# Substitutions in a helical minibinder against an MmcQ/YjbR family protein

The site on this target, a putative DNA-binding protein of the MmcQ/YjbR family, poses a mixed chemical problem. Aromatic and aliphatic side chains lie among lysines and an arginine, spread over loops, strands and helices, so a binder meets nonpolar surface and positive charge side by side.

Target sequence: MTDASSLPDSPLAGLRAYALTYPEAWEDHPWGETVVKVRQKIFVFLGRDGAAGCHVTVKLPRSAPFALDMANCAPTGYGLGRAGWITATFGAGEDVPLDLLRAWIKESYQAVAPKKLAARLDTQAATGGAGGEPTA

Starting minibinder, 68 residues: PPPGRASPPARRRMARLIRRLARVIHRRDGVSEAEVARELAEAWAELTDRQLDQILQMFFDELEEDAQ

Here is the predicted structure of the unmutated complex.
Amino acid sequence: MTDASSLPDSPLAGLRAYALTYPEAWEDHPWGETVVKVRQKIFVFLGRDGAAGCHVTVKLPRSAPFALDMANCAPTGYGLGRAGWITATFGAGEDVPLDLLRAWIKESYQAVAPKKLAARLDTQAATGGAGGEPTA
Amino acid sequence: PPPGRASPPARRRMARLIRRLARVIHRRDGVSEAEVARELAEAWAELTDRQLDQILQMFFDELEEDAQ
Repeated sequence: MTDASSLPDSPLAGLRAYALTYPEAWEDHPWGETVVKVRQKIFVFLGRDGAAGCHVTVKLPRSAPFALDMANCAPTGYGLGRAGWITATFGAGEDVPLDLLRAWIKESYQAVAPKKLAARLDTQAATGGAGGEPTA
Repeated sequence: PPPGRASPPARRRMARLIRRLARVIHRRDGVSEAEVARELAEAWAELTDRQLDQILQMFFDELEEDAQ
């Protein structure tokens, strides 16, 4: 089995599950689309385009220039592209770059989440926990 | 439950936020404030309160930057 075989018939399902692993992440469906939020802020949109297409929208303060060089990525509408939001669109049968999109979901979470919450990702990934925690 | 349309106070707040965002975007990118403001006003004209709240949450950093 390849890594791609770990997805069901929809690559969005794997991305959704991944996004929901983030601290305090929760799912909402504001117009039939799936969004994942931290607190009250969206950090990823996962939408279907017809029977087999899809799009993913994330905030990429670091990676937006790289993403905009890709043919399937465009600035997000409603002016959001001016704030670093990028929408990637995939047609039927098109390979979905799941490793890249997972990295973009991480970047988006780190950009959107409260600073203290995003900092816990670094602590969870690194040793040496918070020194001097009790301040009395 | 949310209403179907933005209320008068929400519309006034929307107009202020559009001007604030246009200033931030102009400072960052040099794009005309008037052009950005017009684009946002047109794009947001038919949004419900919930849709507008969603969009504004996605401008979080820009709104914080202007409030500084």

At the start, binder helix 1 touches target R82, helix 2 lies against target Y78, G79 and R82, and helix 3 covers a broad surface that includes target P30, K41, K59, L80 and W85. All structures and changes in binding here come from computation, not from measurement.

Each step makes one substitution in the binder and is compared with the parent sequence, the best design up to that point.

## Step 1: W44L

With W44L in helix 2, predicted affinity falls sharply. The tryptophan rests against target Y78 and hydrogen bonds to its backbone, whereas the leucine variant cannot be placed reliably on the target. Leucine has neither the broad ring nor the indole NH, and either loss could contribute. W44 stays.

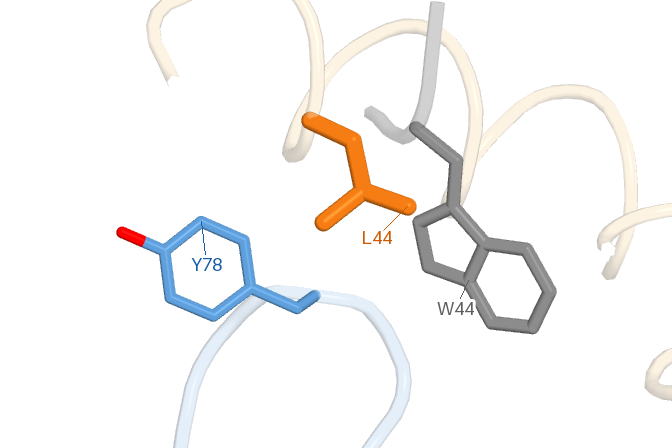
W44L beside target Y78, with the old side chain in gray, the new one in orange and the target in blue. Throughout, dashed lines are the polar contacts of just the one model drawn; a bond that most other predictions lack is treated as absent in the text.

## Step 2: L40M

L40M, also in helix 2, leaves predicted affinity about level. Both side chains lie against target G79, although elsewhere binder I55 loses its contact with target L80. A flexible methionine seems to cover this spot about as well as leucine does. The parent sequence keeps L40.

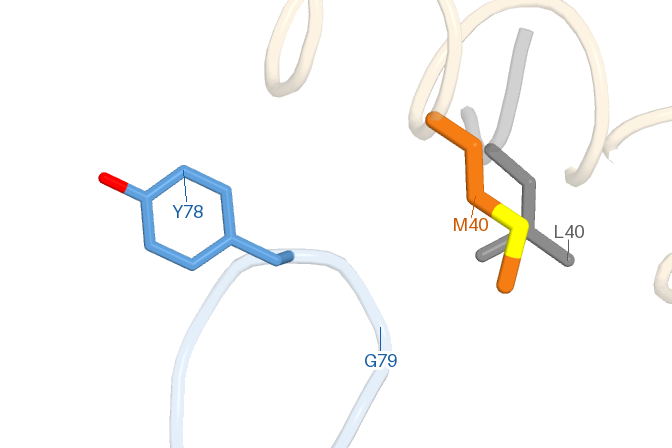
L40M with target Y78 and G79.

## Step 3: Q54T

Q54T in helix 3 is computed to be favorable. Threonine keeps the contact that glutamine makes with target P30, and nearby binder Q57 gains a hydrogen bond to target K37. The shorter, branched side chain may let the helix settle in a way that helps its neighbors. T54 joins the parent sequence.

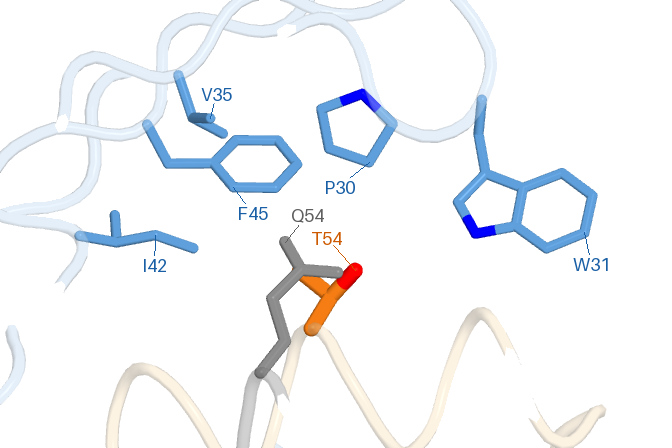
Q54T among target P30, W31, V35, I42 and F45.

## Step 4: F59H

The F59H variant is predicted to bind more weakly. From helix 3, phenylalanine spans target G79, L80 and A83, while histidine retains only L80. Binder T54 picks up target W31, but this apparently does not make up for a smaller, more polar ring on a nonpolar patch. F59 is retained.

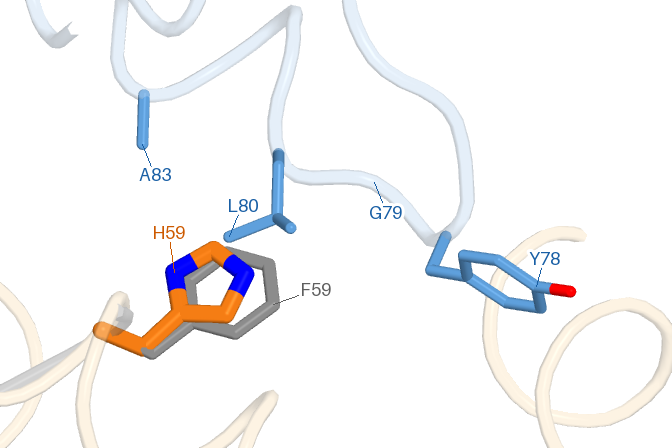
F59H with target Y78, G79, L80 and A83.

## Step 5: I55A

I55A in helix 3 decreases predicted affinity. Isoleucine sits against target Y78 in the parent sequence, but alanine only grazes target L80. Binder T54 again gains a contact with target W31. The likely cost is lost nonpolar cover on the tyrosine, and I55 stays.

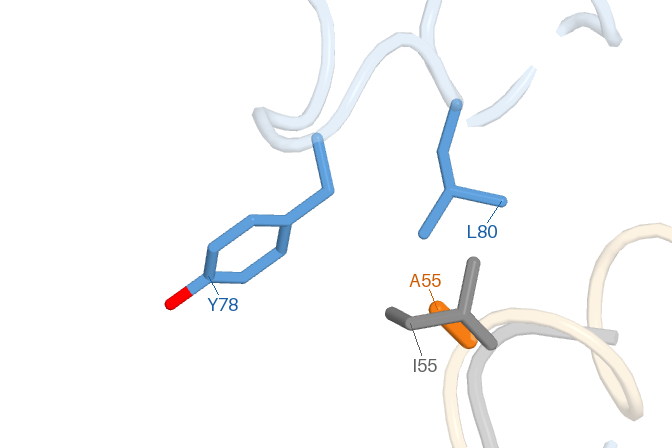
I55A near target Y78 and L80.

## Step 6: Q51I

Q51I in helix 3 is computed to be strongly unfavorable. Glutamine lies against target W31, and the isoleucine variant gives no dependable model of the complex, so its contacts cannot explain the result. A more hydrophobic residue is not automatically a better partner for a tryptophan, and branching close to the backbone may fit poorly here. Q51 is kept.

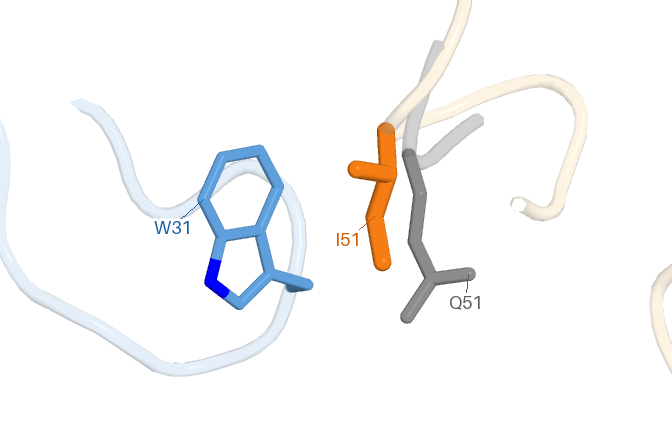
Q51I beside target W31.

## Step 7: I25F

With I25F in helix 1, predicted affinity rises. Isoleucine contacts target R82, and phenylalanine reaches both R82 and its neighbor A83. The larger, flat side chain probably covers more of this target helix, and aromatic rings generally pair well with arginine. F25 is carried forward with T54.

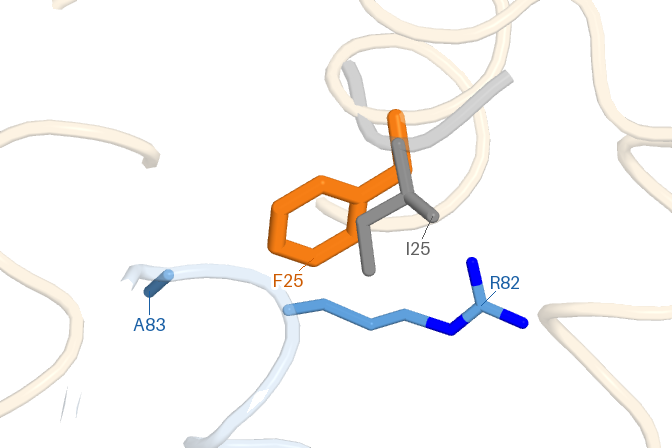
I25F with target R82 and A83.

## Step 8: E62K

E62K in helix 3 brings a large decrease in predicted affinity. Glutamate forms a salt bridge with target K59, and the substitution puts a positive charge beside that lysine instead. Contact with target A83 persists, which points to the charge reversal as the cause. E62 remains.

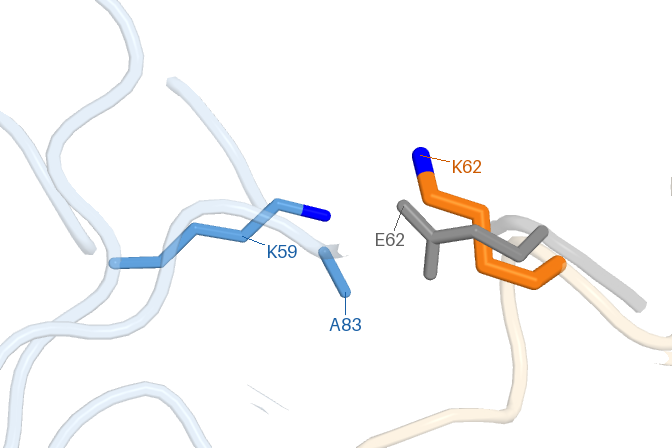
E62K near target K59 and A83.

## Step 9: L17A

The L17A variant is predicted to bind more tightly. Neither leucine nor alanine at this helix 1 position makes a lasting contact with the target, so the contacts do not explain the gain. An effect on how the binder's own helices fit together is possible. The parent sequence now carries A17, F25 and T54.

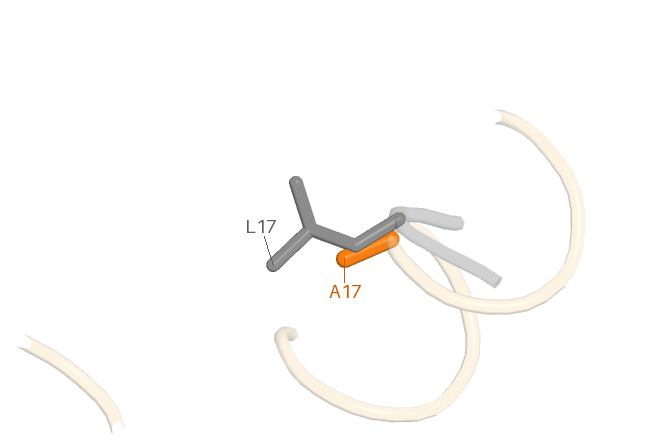
L17A, with no target residue close enough to be drawn.

## Step 10: E62L

With E62L, predicted affinity falls steeply. Leucine still touches target A83 but cannot form the salt bridge with target K59. Since a neutral side chain is also very costly, repulsion alone is unlikely to explain E62K, and the ion pair itself appears to matter. Glutamate stays.

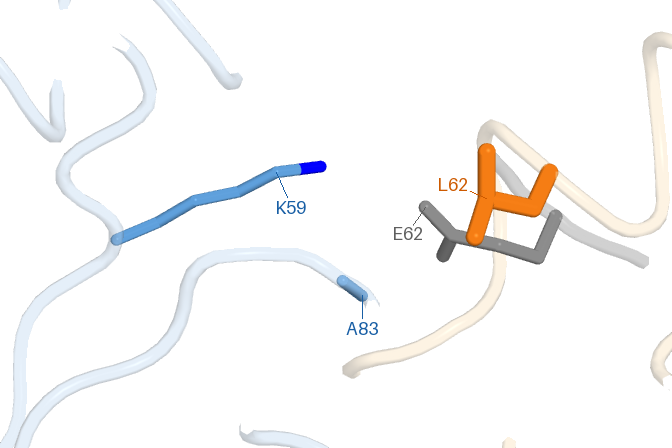
E62L with target K59 and A83.

## Step 11: L52A

L52A in helix 3 is computed to be roughly neutral. Although it lies next to binder Q51, this position has no persistent target contact with either side chain, which fits its tolerance of a smaller residue. The substitution is not carried forward.

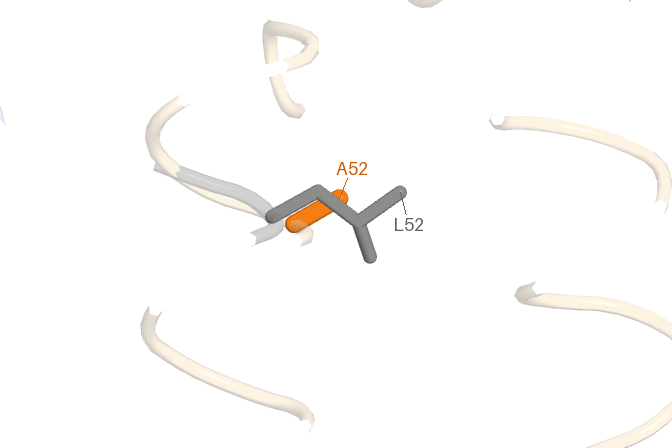
L52A, with no target residue near enough to appear.

## Step 12: D29K

After D29K in helix 1, predicted affinity is essentially unchanged. Aspartate only brushes target R82, and lysine makes no sustained contact. Unlike the reversal at binder position 62, this one breaks no salt bridge with the target, which may be why it is tolerated. D29 is retained.

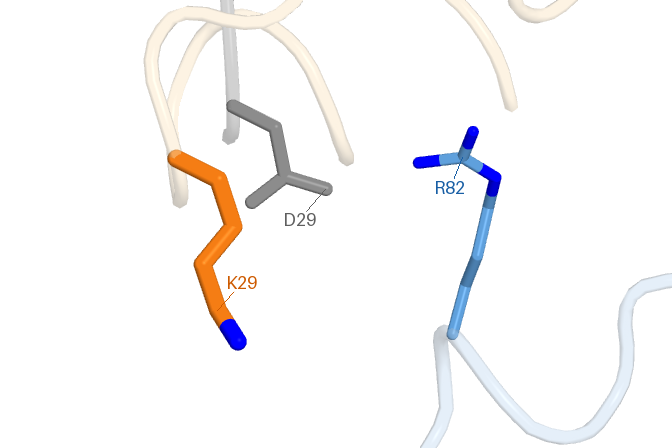
D29K near target R82.

## Step 13: M58G

The M58G variant is predicted to bind far more weakly. From helix 3, methionine nestles among target I42, L80 and W85. Glycine preserves the backbone hydrogen bond to W85 but none of that packing, and binder R50 loses its hydrogen bond to the backbone of target P30. An emptied nonpolar site and a more flexible helix are both plausible causes. M58 stays.

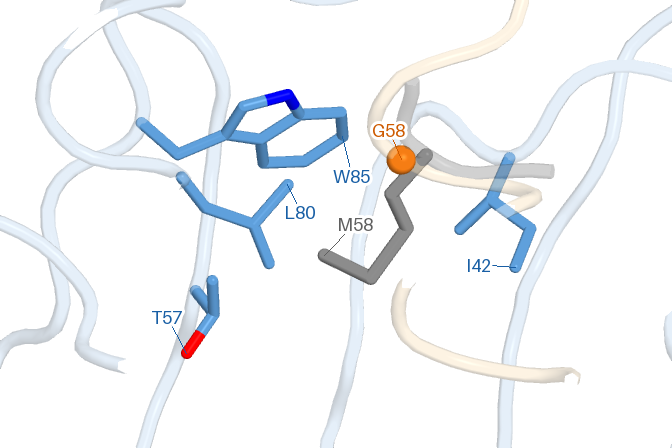
M58G among target I42, T57, L80 and W85.

## Step 14: F25L

F25L is computed to be unfavorable. Leucine holds the contact with target R82 but gives up target A83, returning to the pattern seen with the starting isoleucine. Hydrophobic character alone seems insufficient here, and the parent sequence keeps F25.

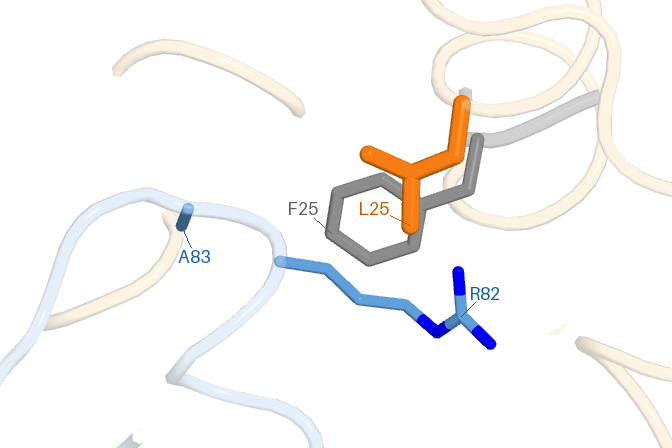
F25L beside target R82 and A83.

## Step 15: D29E

D29E makes little difference to predicted affinity. The longer glutamate forms a salt bridge with target R82, which aspartate scarcely reaches. The new pair may only repay the cost of ordering and desolvating the side chain. Aspartate, lysine and glutamate all fare similarly here, and D29 stays.

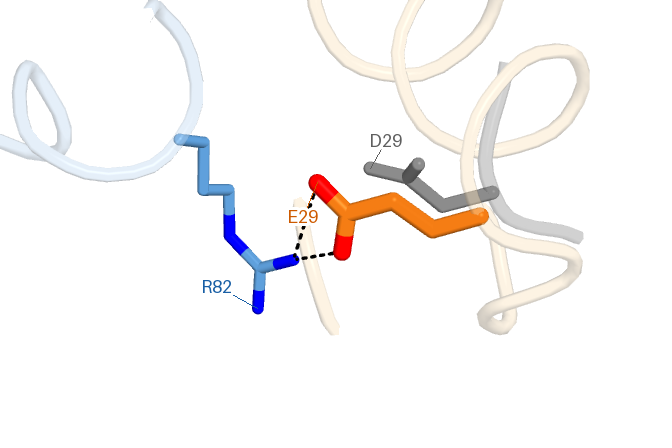
D29E with target R82.

## Step 16: F25V

With F25V, predicted affinity decreases. Valine touches target R82 but not target A83. Isoleucine, leucine and valine all miss that alanine and all rank below phenylalanine, supporting the inference that the ring's reach is useful. F25 is retained.

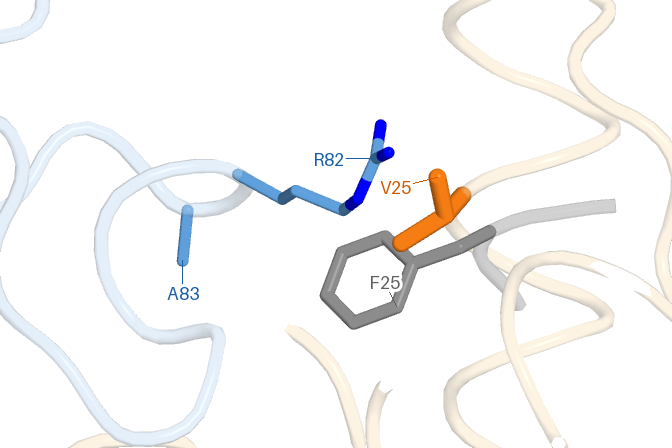
F25V near target R82 and A83.

## Step 17: D61P

The D61P variant is predicted to bind much more weakly. In helix 3, aspartate forms salt bridges with target K41 and K59, while proline makes only glancing contact with K59. Binder F60 gains a backbone hydrogen bond to that lysine, which does not compensate. Proline removes the charge and also tends to distort helices, and this step cannot separate the two effects. D61 is kept.

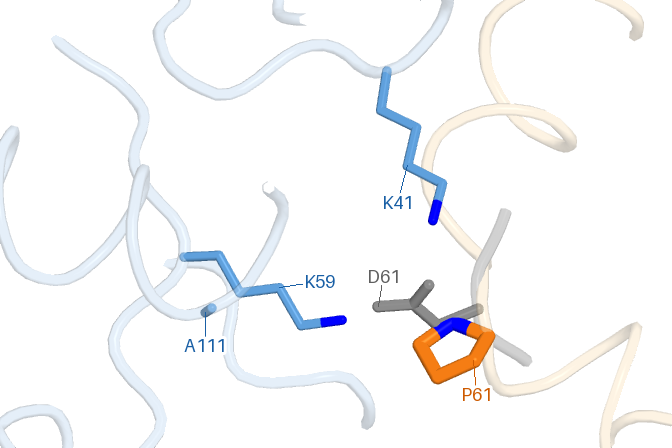
D61P with target K41, K59 and A111.

## Step 18: V36D

V36D in helix 2 is computed to be highly unfavorable. Valine only skims target R82, and the aspartate variant has no trustworthy bound arrangement. So slight a contact does not explain so large a loss. One possibility is that valine supports the binder's own core, where a charge would be disruptive. V36 stays.

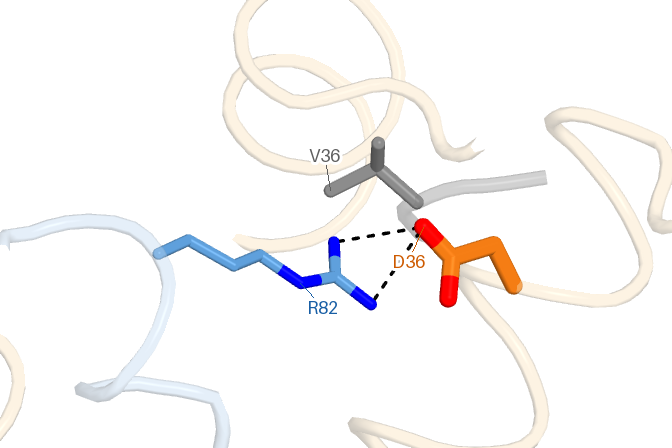
V36D near target R82.

## The resulting design

The best design of the series combines L17A, I25F and Q54T. It is predicted to bind far more tightly than the starting sequence, and its interface is modelled with confidence.

Final sequence: PPPGRASPPARRRMARAIRRLARVFHRRDGVSEAEVARELAEAWAELTDRQLDTILQMFFDELEEDAQ

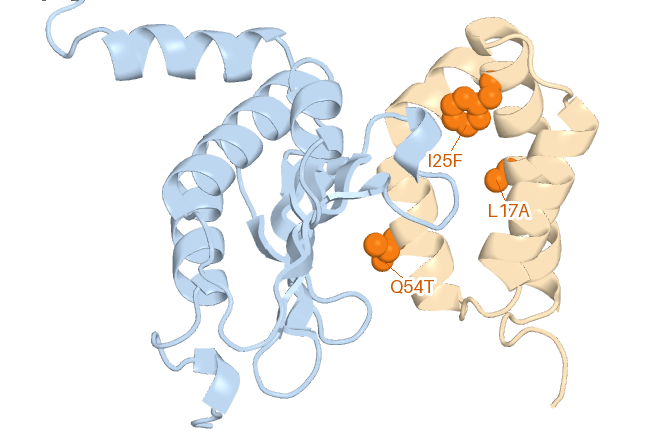
The whole final complex, with the target in pale blue, the binder in pale orange and the side chains changed by L17A, I25F and Q54T as orange spheres.

## What this target wants from a binder

The predictions favor substantial nonpolar side chains across the hydrophobic part of the site. Binder W44 and I55 cover target Y78, with the tryptophan also bonding to its backbone. Binder M58 fits among target I42, L80 and W85, F59 spans target G79, L80 and A83, and F25 extends over target R82 and A83. Every smaller or more polar replacement tried at these positions lowers predicted affinity. At the target loop bearing P30 and W31, fit seems to count for more than bulk or hydrophobicity: threonine is preferred to glutamine at binder position 54, and glutamine to isoleucine at 51.

The models also favor acidic side chains at binder positions 61 and 62, facing target K59 and, for D61, target K41. The evidence is clearest for E62. Not every salt bridge helps, since one from position 29 to target R82 leaves predicted affinity about the same. Positions 40 and 52 tolerate the substitutions tried, and alanine is favored over leucine at 17 for reasons the contacts do not reveal.

The predictions argue against trimming the nonpolar anchors, neutralizing or reversing the charge at binder position 62, replacing helix 3 contact residues with glycine or proline, and putting an acid in place of V36.